# Mutations in a minibinder against a bacterial lactoylglutathione lyase family enzyme

The target was a bacterial catechol 2,3-dioxygenase-like lactoylglutathione lyase family enzyme.

Target sequence: MPLDHIVTFLLTQNPDAATRFYRDMLGFTFVRDDGFALVFDLHGTPLRIGKVPSHTPAQNTVLGWEVSDMKAVVAELSAKGVAFERYPNMGQDEQGICTFPTGDKVAWFKDPDGNVLSLSQHAAV

Starting binder sequence: GFEDKSYDLSNEEDRKRIVEMLEQGISPQEVLKIVLKNGDFSKAQSFPIAEIIYIISYYVERKRKAQ

This is the structural model for those sequences.
Amino acid sequence: MPLDHIVTFLLTQNPDAATRFYRDMLGFTFVRDDGFALVFDLHGTPLRIGKVPSHTPAQNTVLGWEVSDMKAVVAELSAKGVAFERYPNMGQDEQGICTFPTGDKVAWFKDPDGNVLSLSQHAAV
Amino acid sequence: GFEDKSYDLSNEEDRKRIVEMLEQGISPQEVLKIVLKNGDFSKAQSFPIAEIIYIISYYVERKRKAQ
């Protein structure tokens, strides 16, 4: 199948806040505002954030990243003001990180529009 | 059986039980059903819990292939 390149999509009702979050907090390159969407480069993958009057975010993770050092990434994002999500009965530590007996780690946060984002660190086998 | 246990992921034994179910070949979909039915979780937690179970299932598959 000639599905040559992936493009990711989100929605925002607050373009200025979304730009500060993805550019300044997460450190992604802002490429352009094309009038309909904010365009970012996520280390070679495009993200289009469509500008809408109102947005009801999904409850599921809509975008996530694999990380090699969960504790360091979570600490850096928290220092920048990201509030990691806390869920009852999930076994999250003080930083909001779930660690399983396998060694796998997961953490969740939201962008300014309430889009749920996640980080995962896969344990070595 | 696993279906008769309560699940709280702050409890290390319950987290181990999830790993055990996947190691015994119980499908990720059935593990998710058991955990959500037998745990005190909100609707907002069902997708994070599904993500957890997927990640652990991927670990179990990788470990099996490495043997």

All structures and binding effects described here were computed, not measured.

1. Ser10→Asn, in a binder loop, was predicted to be deleterious. Serine had only grazed the target's Asn89–Gly91 loop, whereas asparagine rested against Asn89 and hydrogen-bonded to the Gly91 backbone. Further away, the binder's Arg62 lost its salt bridge to target Asp104, which may have offset the local gain. The starting design remained the current lead.

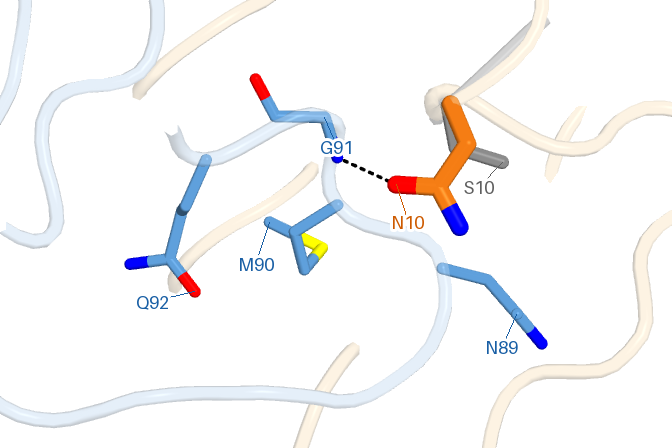
Ser10→Asn beside target Asn89, Met90 and Gly91, with the old side chain in gray, the new one in orange and target residues in blue. Throughout, dashed lines are the polar contacts of just the one model drawn; only those that persist from model to model count as bonds in the text.

2. Ile52→Arg, in the binder's helix 3, came out far behind in the prediction. Isoleucine had lain against the target's Phe100 and Trp108, and the mutant could not be placed reliably. A long, charged side chain probably suited this aromatic surface poorly.

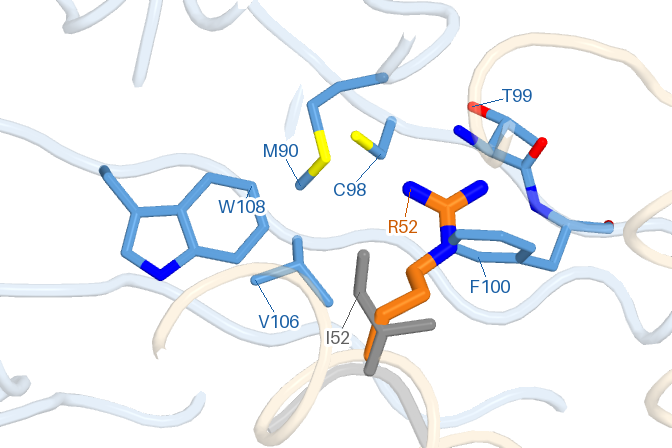
Ile52→Arg, overlaid on the earlier design's pose, near target Phe100 and Trp108.

3. With Pro48→Met, also in helix 3, computed binding went up. Both residues contacted the target's Tyr87 and Trp108, but flexible methionine may have fitted the rings better. Nearby, binder Ala44, Gln45 and Glu51 gained packing against target Gln59, Pro88 and Thr61, respectively. This candidate became the current lead.

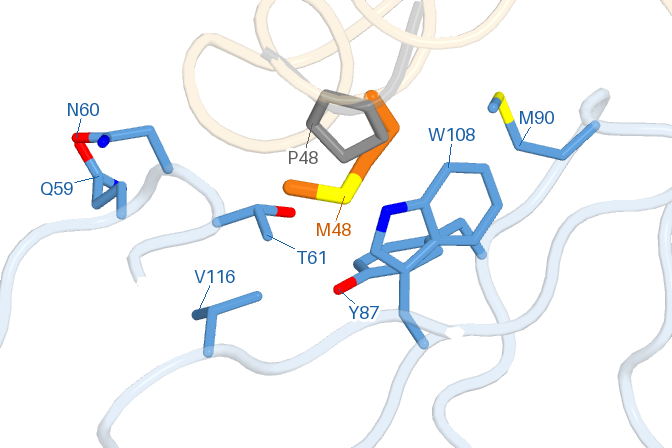
Pro48→Met with target Tyr87, Trp108 and their neighbors.

4. Arg62→Met, late in helix 3, was expected to give a weaker binder than the current lead. Arginine had formed a salt bridge with target Asp104 and a hydrogen bond to the Ala123 backbone, while leaning on Val125. Methionine kept only the Val125 contact, suggesting that the polar interactions together were worth having.

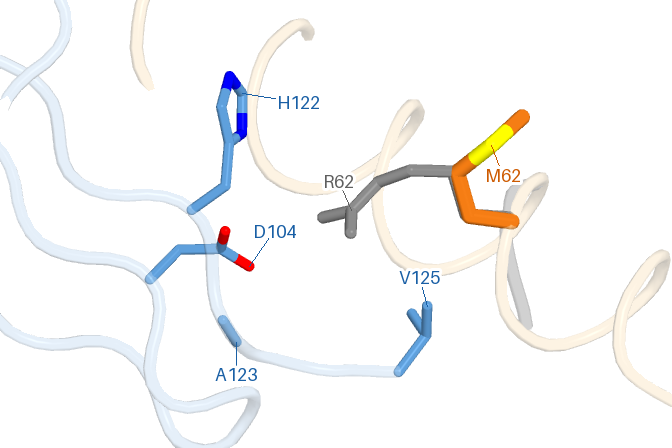
Arg62→Met near target Asp104, Ala123 and Val125.

5. Phe47→His, Glu51→Tyr and Arg62→Ile, all in helix 3, were together predicted to be strongly deleterious. Histidine stayed against target Gln59 and Asn60. Glutamate had hydrogen-bonded to target Thr61, Trp108 and Ser118; tyrosine kept only the Ser118 bond, though it packed against Val106 and Trp108. Isoleucine gave up arginine's polar interactions. Losses at both polar sites were a plausible cause, but their shares could not be separated.

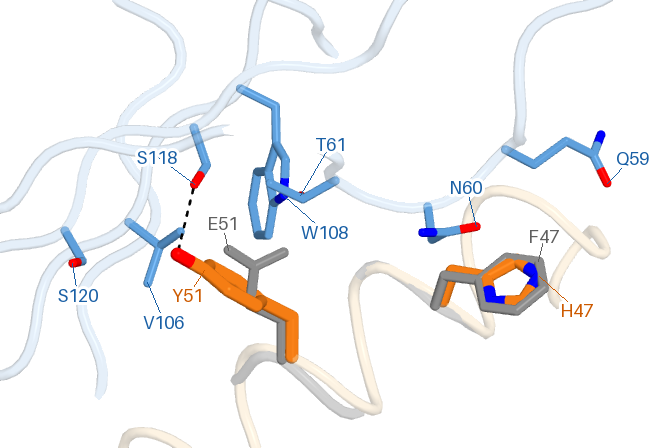
Glu51→Tyr and Phe47→His with target Gln59, Asn60, Thr61, Trp108 and Ser118.

6. The helix 3 combination Lys43→Glu, Ile55→Met and Tyr58→Arg was predicted to be neutral, and the current lead stayed. Position 43 remained at the fringe of target Gln59. Methionine traded target His122 for Lys105 and Val106, while Arg58 lacked the tyrosine's steady contact with His122. Binder Arg62 lost its salt bridge, but Ile56 and Lys63 gained contacts, so gains and losses may have balanced.

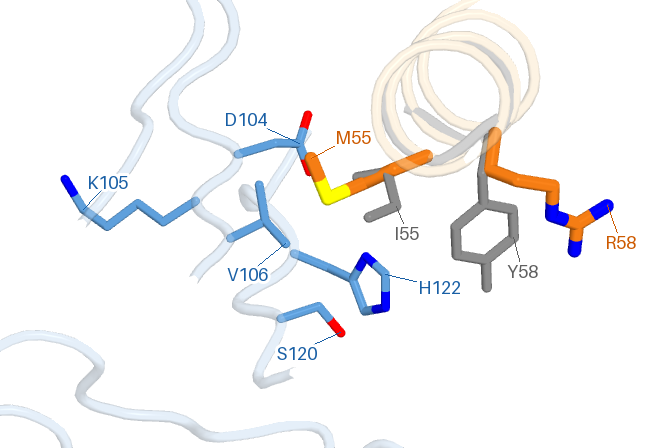
Ile55→Met and Tyr58→Arg near target Asp104, Lys105, Val106 and His122.

7. Ile49→Val left computed binding about the same and was not carried forward. The smaller side chain still reached target Met90 from helix 3, although binder Gln45 no longer packed against target Pro88. Isoleucine's extra methyl group apparently added little.

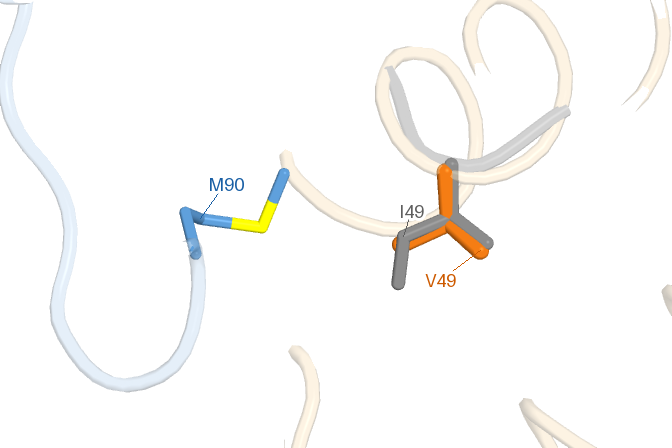
Ile49→Val beside target Met90.

8. Computed binding fell sharply with Arg15→Leu and Ile18→Tyr in helix 1, combined with Arg62→Tyr. Leucine preserved the contacts with target Phe100 and Pro101, but Tyr18 did not hold isoleucine's contact with Phe100, and Tyr62 retained only Val125. The binder's Asp40, Phe41 and Gln45 also lost contacts along the target's Pro88–Met90 stretch. No single mutation could be blamed.

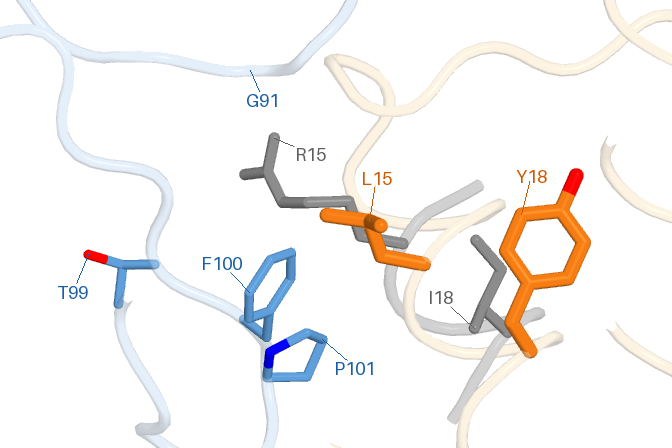
Arg15→Leu and Ile18→Tyr near target Phe100 and Pro101.

9. On its own, Ile55→Met was predicted to be neutral. As in candidate 6, methionine kept target Asp104 and exchanged His122 for Lys105 and Val106, while binder Ile56 picked up target Thr102 and Asp104. The site seemed to accept either hydrophobic shape, and the current lead kept isoleucine.

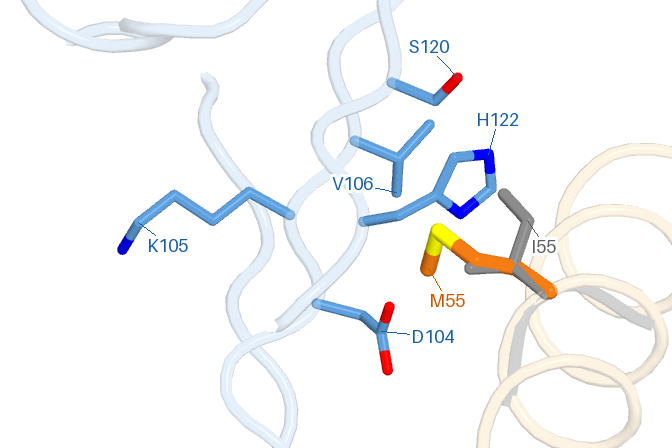
Ile55→Met among target Asp104, Lys105, Val106 and His122.

10. A candidate carrying Leu9→Trp, Tyr58→Trp and Arg62→Ala was expected to be a much weaker binder. In the early loop, Trp9 kept leucine's backbone hydrogen bond to target Asn89 and its packing against Met90 and Phe100. Trp58 only brushed target His122, and Ala62 could not make arginine's polar interactions. Binder Asp40 and Phe41 also let go of target Asn89, so the losses were spread across the interface.

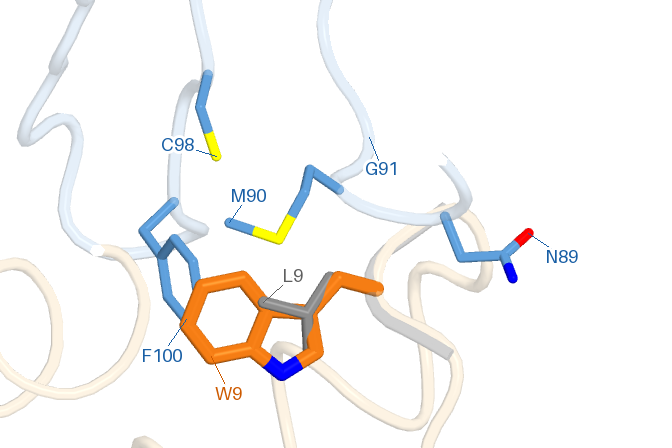
Leu9→Trp near target Asn89, Met90 and Phe100.

11. Arg15→Asn, Met48→Asn and Ile52→Asn together came out behind in the prediction. Asn15 kept target Pro101 but lost Phe100, as did the binder's Ile18. Asn48 and Asn52 still touched the same aromatic residues as their predecessors. Small polar amides were probably poor partners for those rings, though the three mutations were not tested separately.

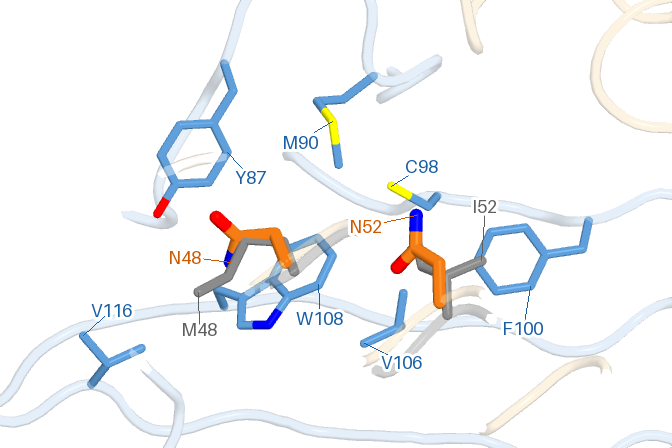
Met48→Asn and Ile52→Asn against target Tyr87, Phe100 and Trp108.

12. Asp8→Val, Ile49→Leu and Ile56→Val made little difference to computed binding, leaving the current lead in place. Val8, in the early loop, still touched target Asn89, and Val56 in helix 3 still met Phe100, while Leu49 drew back from Met90. Binder Ser10 gained a backbone hydrogen bond to target Asn89 as Asp40 lost its own, perhaps an even exchange.

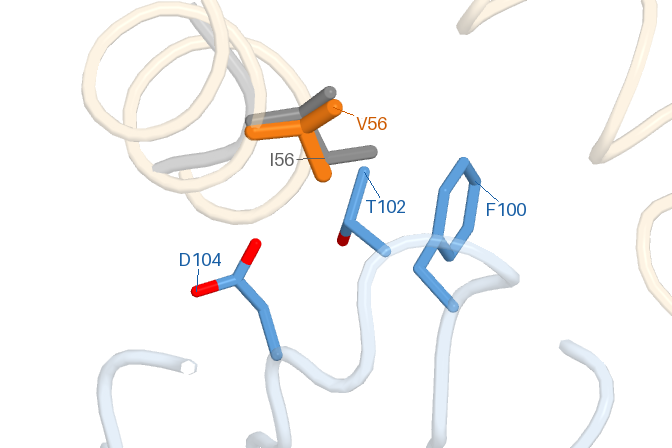
Ile56→Val near target Phe100, Thr102 and Asp104.

13. The prediction put Leu9→Thr, Glu51→Arg and Ile55→Val far behind the current lead. No dependable pose emerged, so the new contacts were unknown. The mutations shortened the hydrophobic side chains that had faced target Met90 and His122, and reversed the charge facing Thr61, Trp108 and Ser118. Arginine could not have accepted hydrogen bonds as glutamate did, making it a reasonable but unproven suspect.

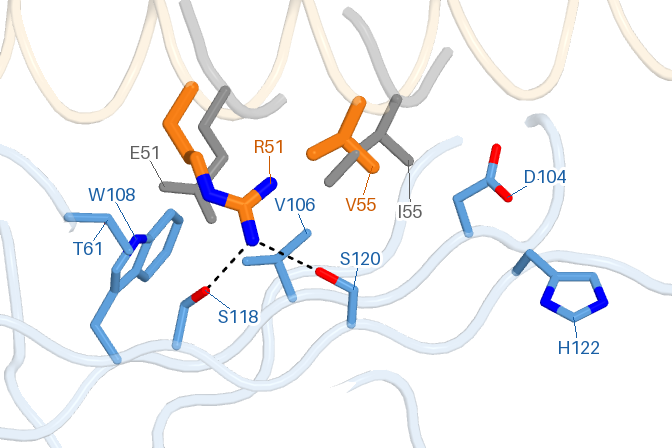
Glu51→Arg and Ile55→Val near target Thr61, Trp108, Ser118 and His122.

14. Gln45→Ser, Ile52→Glu and Tyr58→Trp, all in helix 3, lowered computed binding greatly. Glutamine had packed along target Tyr87, Pro88 and Met90 and hydrogen-bonded to the Pro88 backbone; serine scarcely reached them. Trp58 kept target His122. Glu52 placed a carboxylate against target Cys98, Phe100 and Trp108, and the cost of burying a charge there would also fit candidate 2.

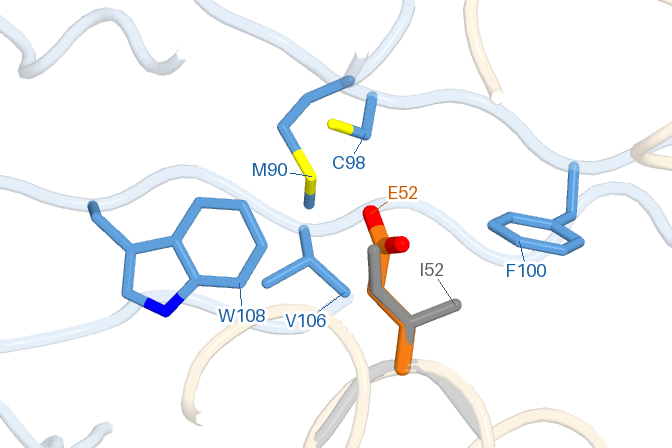
Ile52→Glu among target Cys98, Phe100 and Trp108.

15. Tyr59→Leu alone was predicted to be strongly deleterious. From helix 3, tyrosine had spanned target Thr102, Ala123 and Val125, whereas leucine reached only Ala123. Binder Arg62, a turn away, also lost its salt bridge and its hydrogen bond. The ring probably both covered this surface and helped hold the arginine in position.

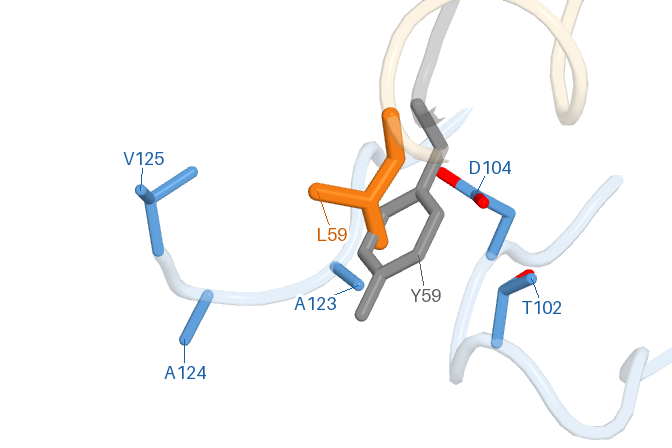
Tyr59→Leu near target Thr102, Asp104, Ala123 and Val125.

16. Asp8→Asn, Ser10→Asp and Arg15→Lys together came out ahead in the prediction. Asn8 added a hydrogen bond to target Asn89, and Asp10 lay against Asn89 and bonded to the Gly91 backbone. From helix 1, Lys15 retained target Phe100 and Pro101 while adding hydrogen bonds to the Gly91 and Thr99 backbones. This polar network plausibly explained the gain, but no mutation could be credited alone; Asn10 had made the same contacts as Asp10 in candidate 1 without benefit. All three joined Met48 in the current lead.

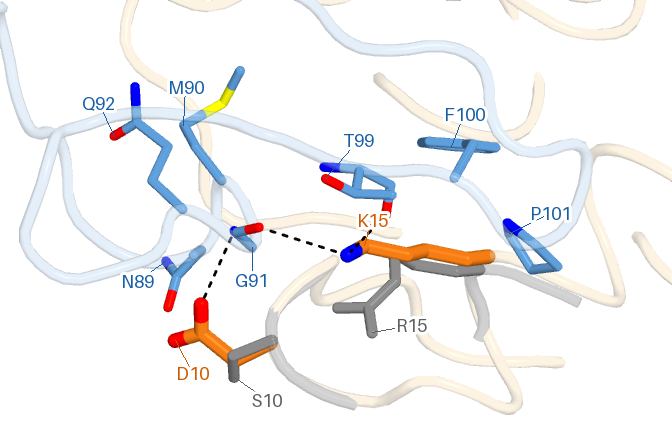
Arg15→Lys and Ser10→Asp with target Asn89, Gly91, Thr99, Phe100 and Pro101.

17. Leu9→Arg, Phe41→Pro and Lys43→Val were expected to make a far weaker binder. The model found no reliable placement for it. Leu9 and Phe41, in separate binder loops, had both packed against target Met90, while Lys43 had been marginal. Putting a charge at one site and a rigid proline at the other may have disrupted that hydrophobic packing.

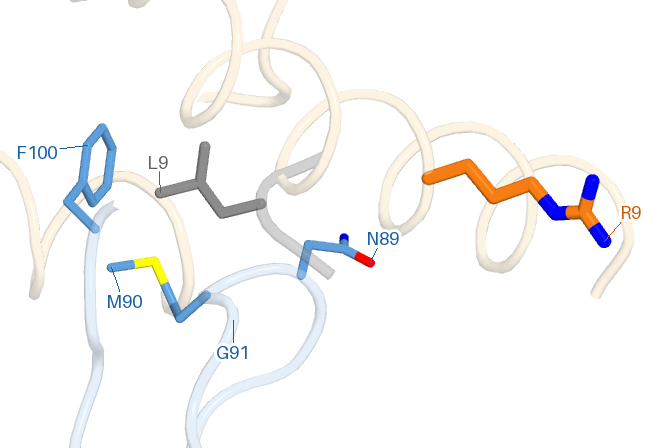
Leu9→Arg, overlaid on the earlier design's pose, near target Asn89, Met90 and Phe100.

18. With Phe41→Met, Ala44→Ser and Tyr58→Thr, computed binding went down. Met41 did not maintain the ring's contacts with target Asn89 and Met90, and binder Asp40 lost its hydrogen bond to Asn89. Ser44 stayed against target Gln59, while Thr58 hardly reached His122. Since candidate 6 had tolerated losing the contact at position 58, position 41 was the likelier cause, though it was not isolated.

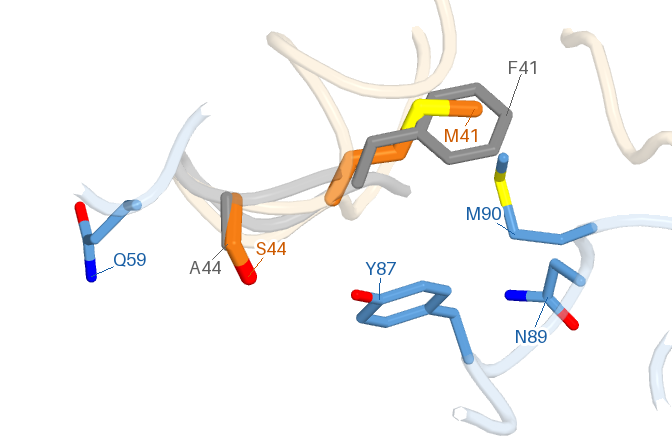
Phe41→Met and Ala44→Ser near target Gln59, Asn89 and Met90.

Candidate 16 was the best design overall, carrying Asp8→Asn, Ser10→Asp, Arg15→Lys and Pro48→Met. It came out far ahead of the starting design in the prediction, with a confidently modelled interface.

Final binder sequence: GFEDKSYNLDNEEDKKRIVEMLEQGISPQEVLKIVLKNGDFSKAQSFMIAEIIYIISYYVERKRKAQ

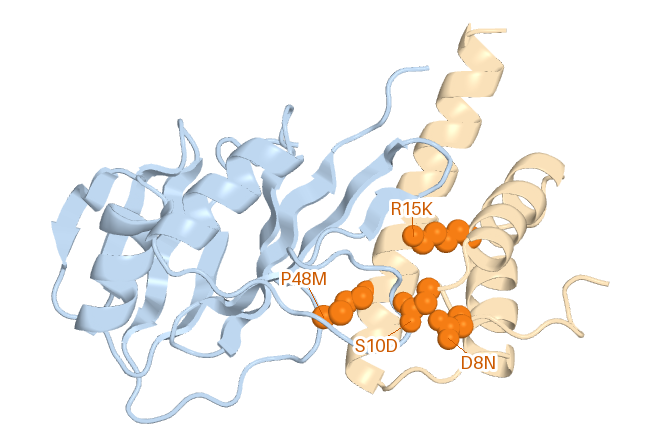
The whole final complex, with the target in pale blue, the binder in pale orange and side chains that differ from the start as orange spheres.

For this target, the predictions favored a hydrophobic face on binder helix 3, with Met48 and Ile52 against the target's Tyr87, Phe100 and Trp108, and an aromatic Tyr59 across its Thr102, Ala123 and Val125. They also favored polar partners beside that face: Arg62 for target Asp104 and the Ala123 backbone and, on evidence from combined mutations only, Glu51 for target Thr61, Trp108 and Ser118.

Around the target's Pro88–Gly91 loop, the preferred arrangement combined hydrophobic Leu9 and Phe41 with hydrogen bonds from Gln45 and from the Asn8, Asp10 and Lys15 set. Binder positions 49 and 55 tolerated the similar hydrophobic residues tried there singly. The predictions argued against charge at position 52, a smaller aliphatic residue at 59 and removing the arginine at 62, and less directly against polar residues at 9 and 48 or replacing Glu51 and Phe41.